Design review of a nanobody against a bacterial TusA family sulfurtransferase

The target is a bacterial sulfurtransferase of the TusA family: MNADKTLDCVGLYCPMPIVKTAAKIKEMKPGEVLEVVADDKGIKLDMPAWCKSTGNECLGIEESGGEYKVYVKKK

The starting nanobody, numbered sequentially along its chain, is: EVQLVESGGGLVQPGGSLTLSCAASGFTIDNNVLAWYRQAPGKKRELVAFITSDLDTFYMDSVKGRFTISRDNAKNSVYLQMNSLRAEDTAVYYCAADDEETGAQSWGQGTLVTVSS

The two are predicted to dock like this:
Amino acid sequence: MNADKTLDCVGLYCPMPIVKTAAKIKEMKPGEVLEVVADDKGIKLDMPAWCKSTGNECLGIEESGGEYKVYVKKK
Amino acid sequence: EVQLVESGGGLVQPGGSLTLSCAASGFTIDNNVLAWYRQAPGKKRELVAFITSDLDTFYMDSVKGRFTISRDNAKNSVYLQMNSLRAEDTAVYYCAADDEETGAQSWGQGTLVTVSS
Repeated sequence: MNADKTLDCVGLYCPMPIVKTAAKIKEMKPGEVLEVVADDKGIKLDMPAWCKSTGNECLGIEESGGEYKVYVKKK
Repeated sequence: EVQLVESGGGLVQPGGSLTLSCAASGFTIDNNVLAWYRQAPGKKRELVAFITSDLDTFYMDSVKGRFTISRDNAKNSVYLQMNSLRAEDTAVYYCAADDEETGAQSWGQGTLVTVSS
């Protein structure tokens, strides 16, 4: 999936990928897509929950080789 | 020894309130993201709230408007004020600290909150 920005969170434990996503989203424009790359499986639950709570859109999660790519669209 | 100790859990009726406390020892919380997680029986642990060193906060949707996370760096503690409690809030609540520079993570052992008539 295509993204406007990428955030590398490999090696971080939850909630740190979420914390960094929140900070990055503040720099982005509505409609832009952020790719968040992580290897902590907790992101599969935490990122959709964060998006629901903040009104941002979780477009999907791609999983390969122990890494997760989560796509977040800024509202 | 690095340690987080939760307290304040207990039995409360629906609609009631509790304040959870988490005291850190062996490190200072100043440069940490502090979080509360909870785990209900038979469920996966879920993120409830976090507060950054810059005082940015997050709350899961089901607790927004009812729960408040706060921190007191002078007392080396983080708190969760829980109001308007519901049966579905019943869980063991865990405090976690994540160093914003190193990524080092610490967990408490949990405190049980039971919301029941």

All structures and outcomes here are computed rather than measured, with each effect judged at the predicted binding interface.

T52I likely makes the nanobody a looser binder than the starting design, which remains the current lead. Thr52, in the binder's CDR2, only grazes the target's Val19, and with isoleucine the complex cannot be modelled reliably. The larger side chain may not fit, or the hydroxyl may help shape the loop.

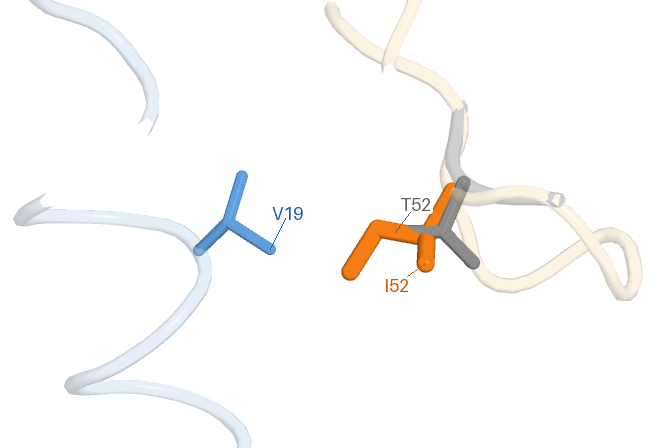
T52I overlaid on the earlier design's pose, with the old side chain in gray, the new one in orange and the target's Val19 in blue. Dashes in these pictures mark polar contacts in a single prediction; the description keeps to bonds found in a majority of the models.

In the Y59F variant, predicted recognition of the target improves over the current lead. This CDR2 residue hydrogen bonds to the target's Ser53 through its backbone, so removing the ring hydroxyl leaves the bond in place. The contacts do not explain the gain. Y59F is carried forward.

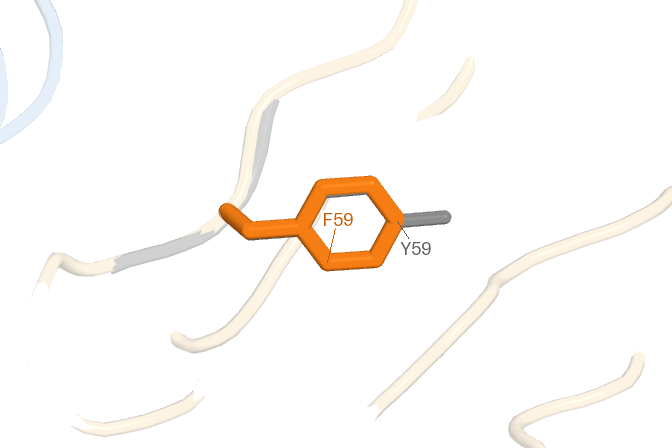
Y59F, with no target residue near enough to be drawn.

The L55G variant is predicted to engage the target less strongly than the current lead does, and is set aside. Neither leucine nor glycine keeps a steady contact with the target from this CDR2 position. The cost may be indirect, since glycine frees the backbone and could loosen a loop that carries several interface residues.

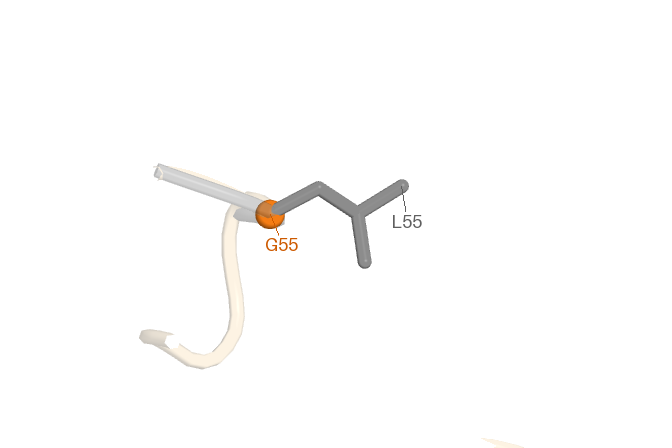
L55G, with no target residue within drawing range.

Modelled binding strength for F59Y+D98T seems about level with the current lead, which stays unchanged. The restored Tyr59 keeps the backbone bond to the target's Ser53, and Thr98 in CDR3 rests against the target's Met16 as aspartate did. Framework Tyr37 loses both its hydrogen bond to the target's Cys14 backbone and its contact with Pro15. Because F59Y undoes an earlier gain, the even result suggests that threonine makes up some ground at position 98.

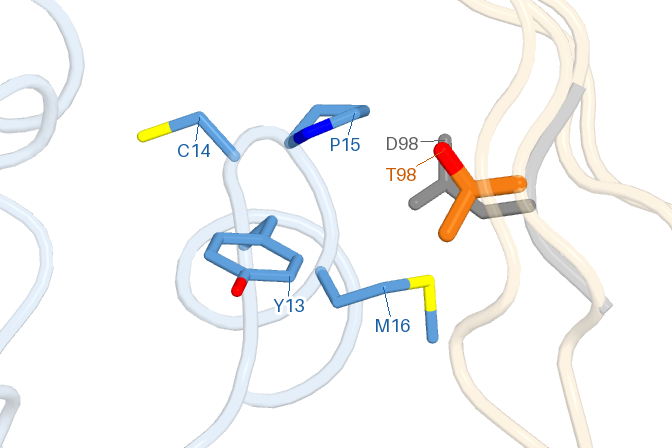
D98T beside the target's Tyr13, Cys14, Pro15 and Met16.

For the binder in complex with the target, D56E is computed to be roughly affinity-neutral. Asp56 in CDR2 forms a salt bridge with Lys26 on a target helix, and glutamate preserves it. The flexible lysine probably accommodates either length of acid. The current lead keeps Asp56.

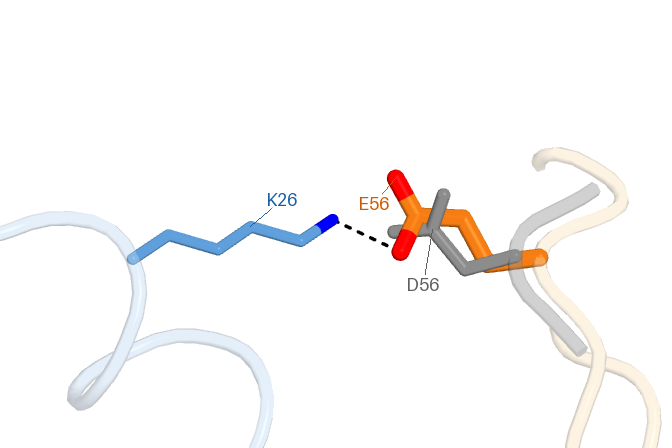
D56E beside the target's Lys26.

F50G likely makes the nanobody a far looser binder than the current lead. Phe50 in CDR2 lies against the target's helical Ile18 and Val19, whereas the glycine design has no dependable bound arrangement. Removing the ring presumably leaves this hydrophobic patch uncovered, and the mutation is dropped.

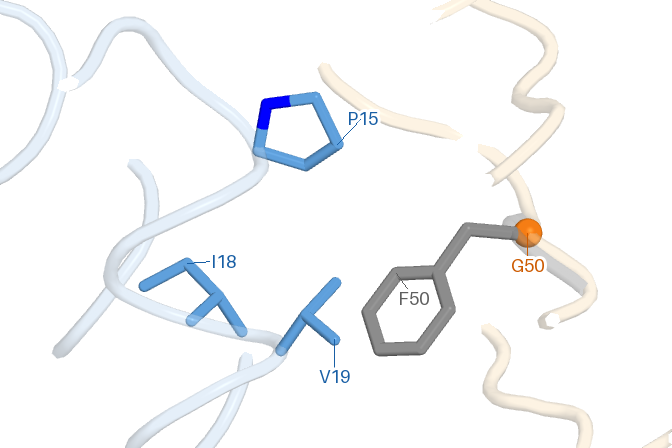
F50G overlaid on the earlier design's pose, with the target's Pro15, Ile18 and Val19.

In the D56W+F59R variant, predicted recognition is poorer than in the current lead. Trp56 lies against the target's Lys26 but cannot form the salt bridge, and Arg59 only brushes the target's Ser53, without the former backbone bond. The binder's Lys64 and Tyr37 also lose their hydrogen bonds to Ser53 and Cys14, respectively. New contacts from the binder's Phe58, Met60 and Asp61 to the target helix around Ser53 apparently do not compensate. Either mutation could be responsible, and neither is kept.

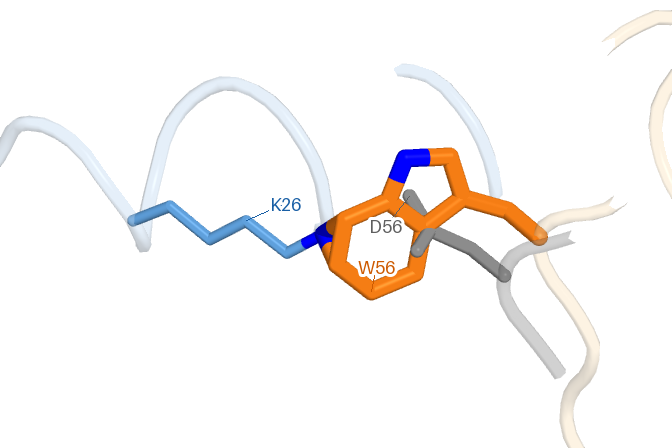
D56W beside the target's Lys26.

The I29F+T57A design is expected to engage the target far less strongly than the current lead does, and is discarded. Neither position 29 in CDR1 nor position 57 in CDR2 holds a steady target contact, before or after. Yet the binder's Lys44 loses contact with the target's Leu45, and its Phe59 and Asp61 lose their hold on Ser53. One or both mutations may disturb the nanobody's own packing and shift how it sits.

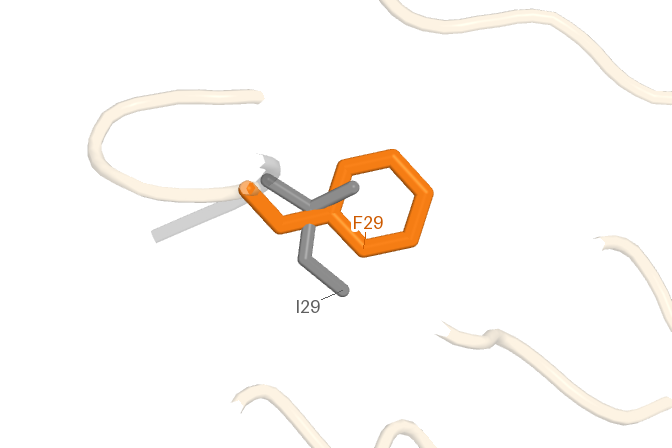
I29F with the old binder overlaid on the new pose and no target residue close enough to show.

Predicted binding strength for F58M is far lower than for the current lead. Phe58 in CDR2 spans the target's Trp50 and Ser53, while methionine reaches only Trp50. Framework Lys64 also loses a hydrogen bond and its packing with that serine. A broad, rigid ring seems to seat this part of the binder on the helix better than a flexible chain does, and Phe58 stays.

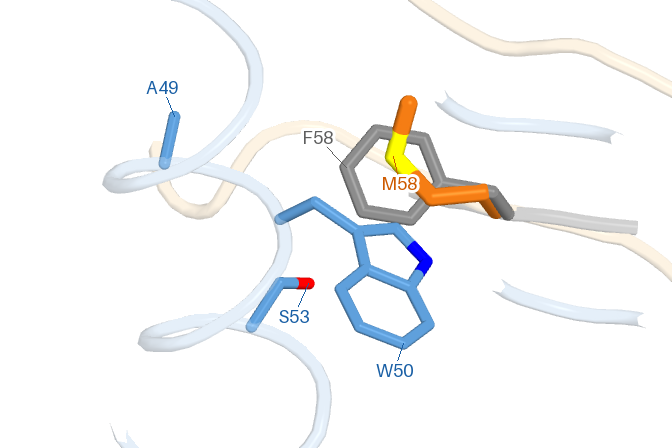
F58M with the target's Ala49, Trp50 and Ser53.

In the modelled complex, F50Y+G103V is a strongly affinity-enhancing change, and this design becomes the current lead. Tyr50 keeps an aromatic ring on the target's Val19, though the contact with Ile18 lapses. In CDR3, Val103 meets the target's loop residue Tyr13, where glycine made no lasting contact. The added nonpolar contact may help, as may the new hydroxyl, but their contributions cannot be separated.

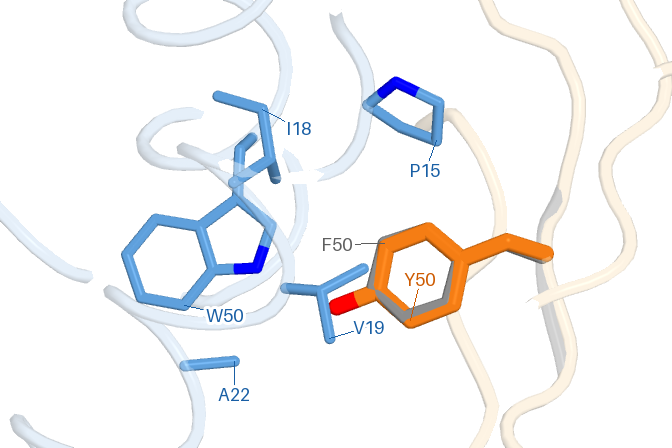
F50Y among the target's Pro15, Ile18, Val19, Ala22 and Trp50.

D56Y+Q105F likely gives a far looser binder than the current lead, and is not retained. Before the change, Asp56 pairs with the target's Lys26, while Gln105 in CDR3 lies against the target's Tyr13 and hydrogen bonds to the Cys14 backbone. Afterwards, the binder cannot be placed on the target with confidence. Tyrosine lacks the charge and phenylalanine the amide, so losing either or both polar anchors is a plausible cause.

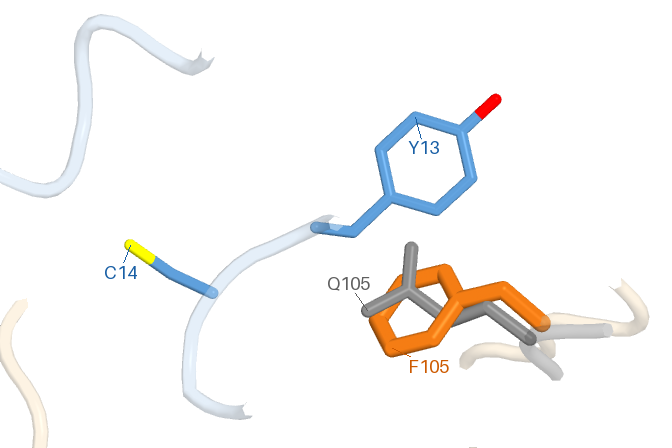
Q105F overlaid on the earlier design's pose, with the target's Tyr13 and Cys14.

With D98N, computed recognition of the target is improved over the current lead, and the mutation is carried forward. Asparagine sits against the target's Met16 just as aspartate did, and the gain comes despite the binder's Tyr37 losing its bond to the Cys14 backbone. The two side chains are nearly the same shape, which suggests that a neutral amide is easier to bury beside methionine than a charged carboxylate.

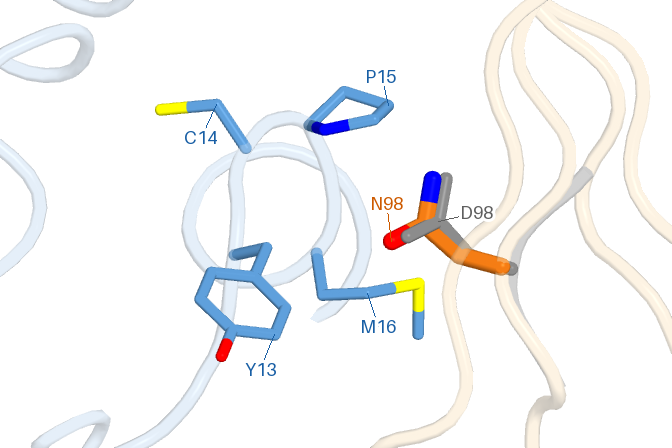
D98N beside the target's Tyr13, Cys14, Pro15 and Met16.

The N98M variant is predicted to engage the target less strongly than the current lead does, so Asn98 stays. Methionine keeps the contact with the target's Met16 and extends to Tyr13 as well. That the wider contact does not pay suggests this position prefers a compact polar group to a long hydrophobic one.

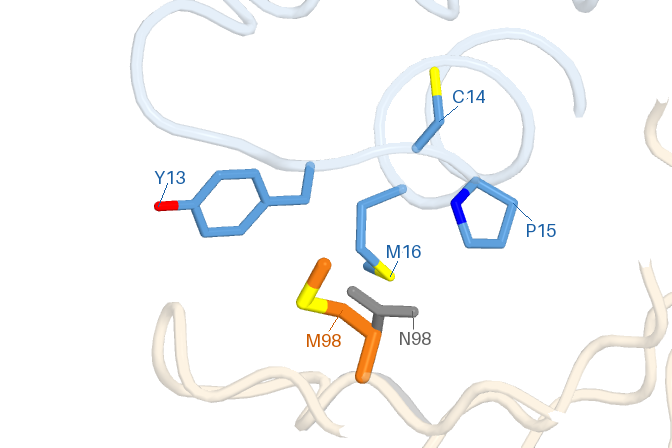
N98M with the target's Tyr13 through Met16.

Modelled binding strength for Y50V seems far lower than for the current lead. Valine touches the target's Pro15 but gives up the contact that tyrosine makes with Val19. Taken with the glycine result, this implies that position 50 needs the reach and surface of an aromatic ring, beyond simple hydrophobicity. Tyr50 is retained.

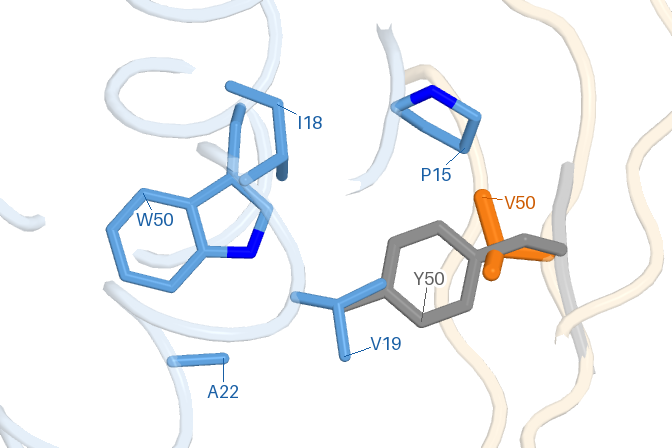
Y50V among the target's Pro15, Ile18, Val19, Ala22 and Trp50.

Relative to the current lead, N98T is a predicted affinity-reducing change, and is not adopted. Threonine still meets the target's Met16, while the binder's Tyr50 and Val103 gain contacts with the target's Ile18 and Leu12, respectively. These contacts do not account for the decline. Asparagine's amide may simply suit the site better than a branched alcohol does.

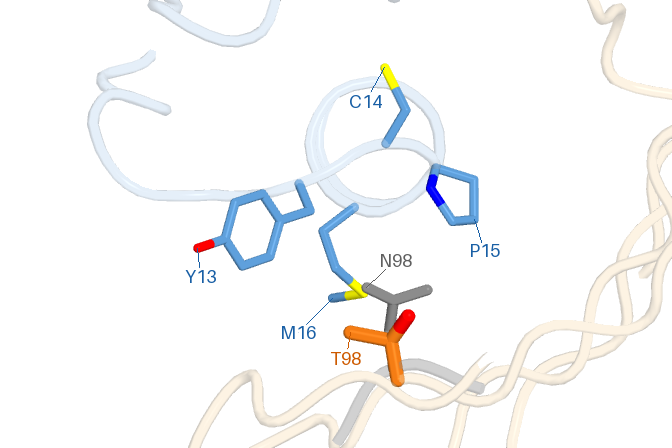
N98T with the target's Tyr13 through Met16.

N98A+V103I likely makes the nanobody a far looser binder than the current lead, and neither mutation is kept. Ala98 still touches the target's Met16, and Ile103 settles against Tyr13, whereas Val103 in the current lead only skims the target's Gly11, Leu12 and Tyr13. The binder's Phe58 and Glu100 gain contacts with the target's Thr54 and Met16, respectively, but its Tyr37 comes away from Pro15. That loss or the missing amide may matter, though neither mutation can be singled out.

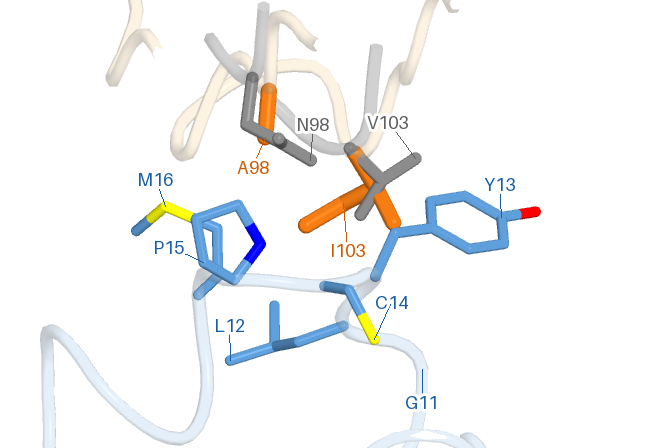
N98A+V103I with the target's Gly11 through Met16.

The best design overall is F50Y+Y59F+D98N+G103V, which is predicted to bind far better than the starting nanobody: EVQLVESGGGLVQPGGSLTLSCAASGFTIDNNVLAWYRQAPGKKRELVAYITSDLDTFFMDSVKGRFTISRDNAKNSVYLQMNSLRAEDTAVYYCAANDEETVAQSWGQGTLVTVSS

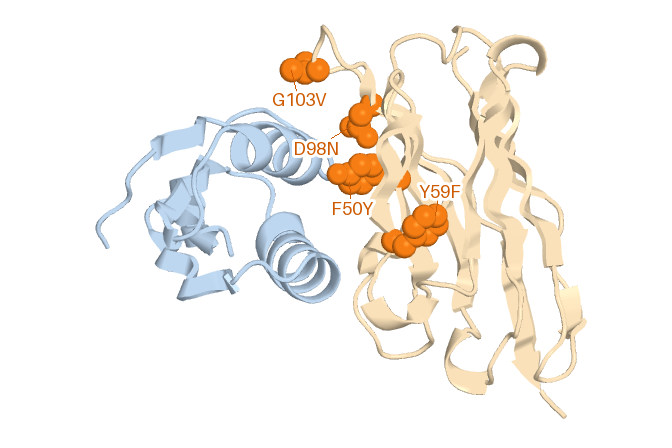
The whole final complex, with the target in pale blue, the binder in pale orange and the side chains that differ from the start as orange spheres.

The predictions favor a binder that covers the target's hydrophobic Pro15, Met16, Val19 and Trp50 and holds polar contacts around them. Aromatic rings are preferred at binder positions 50 and 58, with Tyr50 on Val19 and Phe58 across Trp50 and Ser53. The binder's Val33 covers Met16 and Val19, while Ala35, Tyr37 and Leu47 surround Pro15, and Tyr37 also hydrogen bonds to the target's Asp46. These supporting positions are untested by mutation.

At binder position 56, an acid of either length suits the target's Lys26. Position 98, beside Met16, does best with the compact, neutral amide of asparagine. Gln105 and Lys64 are worth preserving for their hydrogen bonds to the target's Cys14 backbone and Ser53, although neither is tested alone. Phenylalanine is favored over tyrosine at 59, while Val103 is supported only in combination with Tyr50.

The predictions disfavor small residues at 50, methionine at 58 or 98, and the combinations that replace the acid at 56 with an aromatic ring. They also argue for caution at positions that hardly meet the target, since T52I, L55G and I29F+T57A all weaken modelled binding.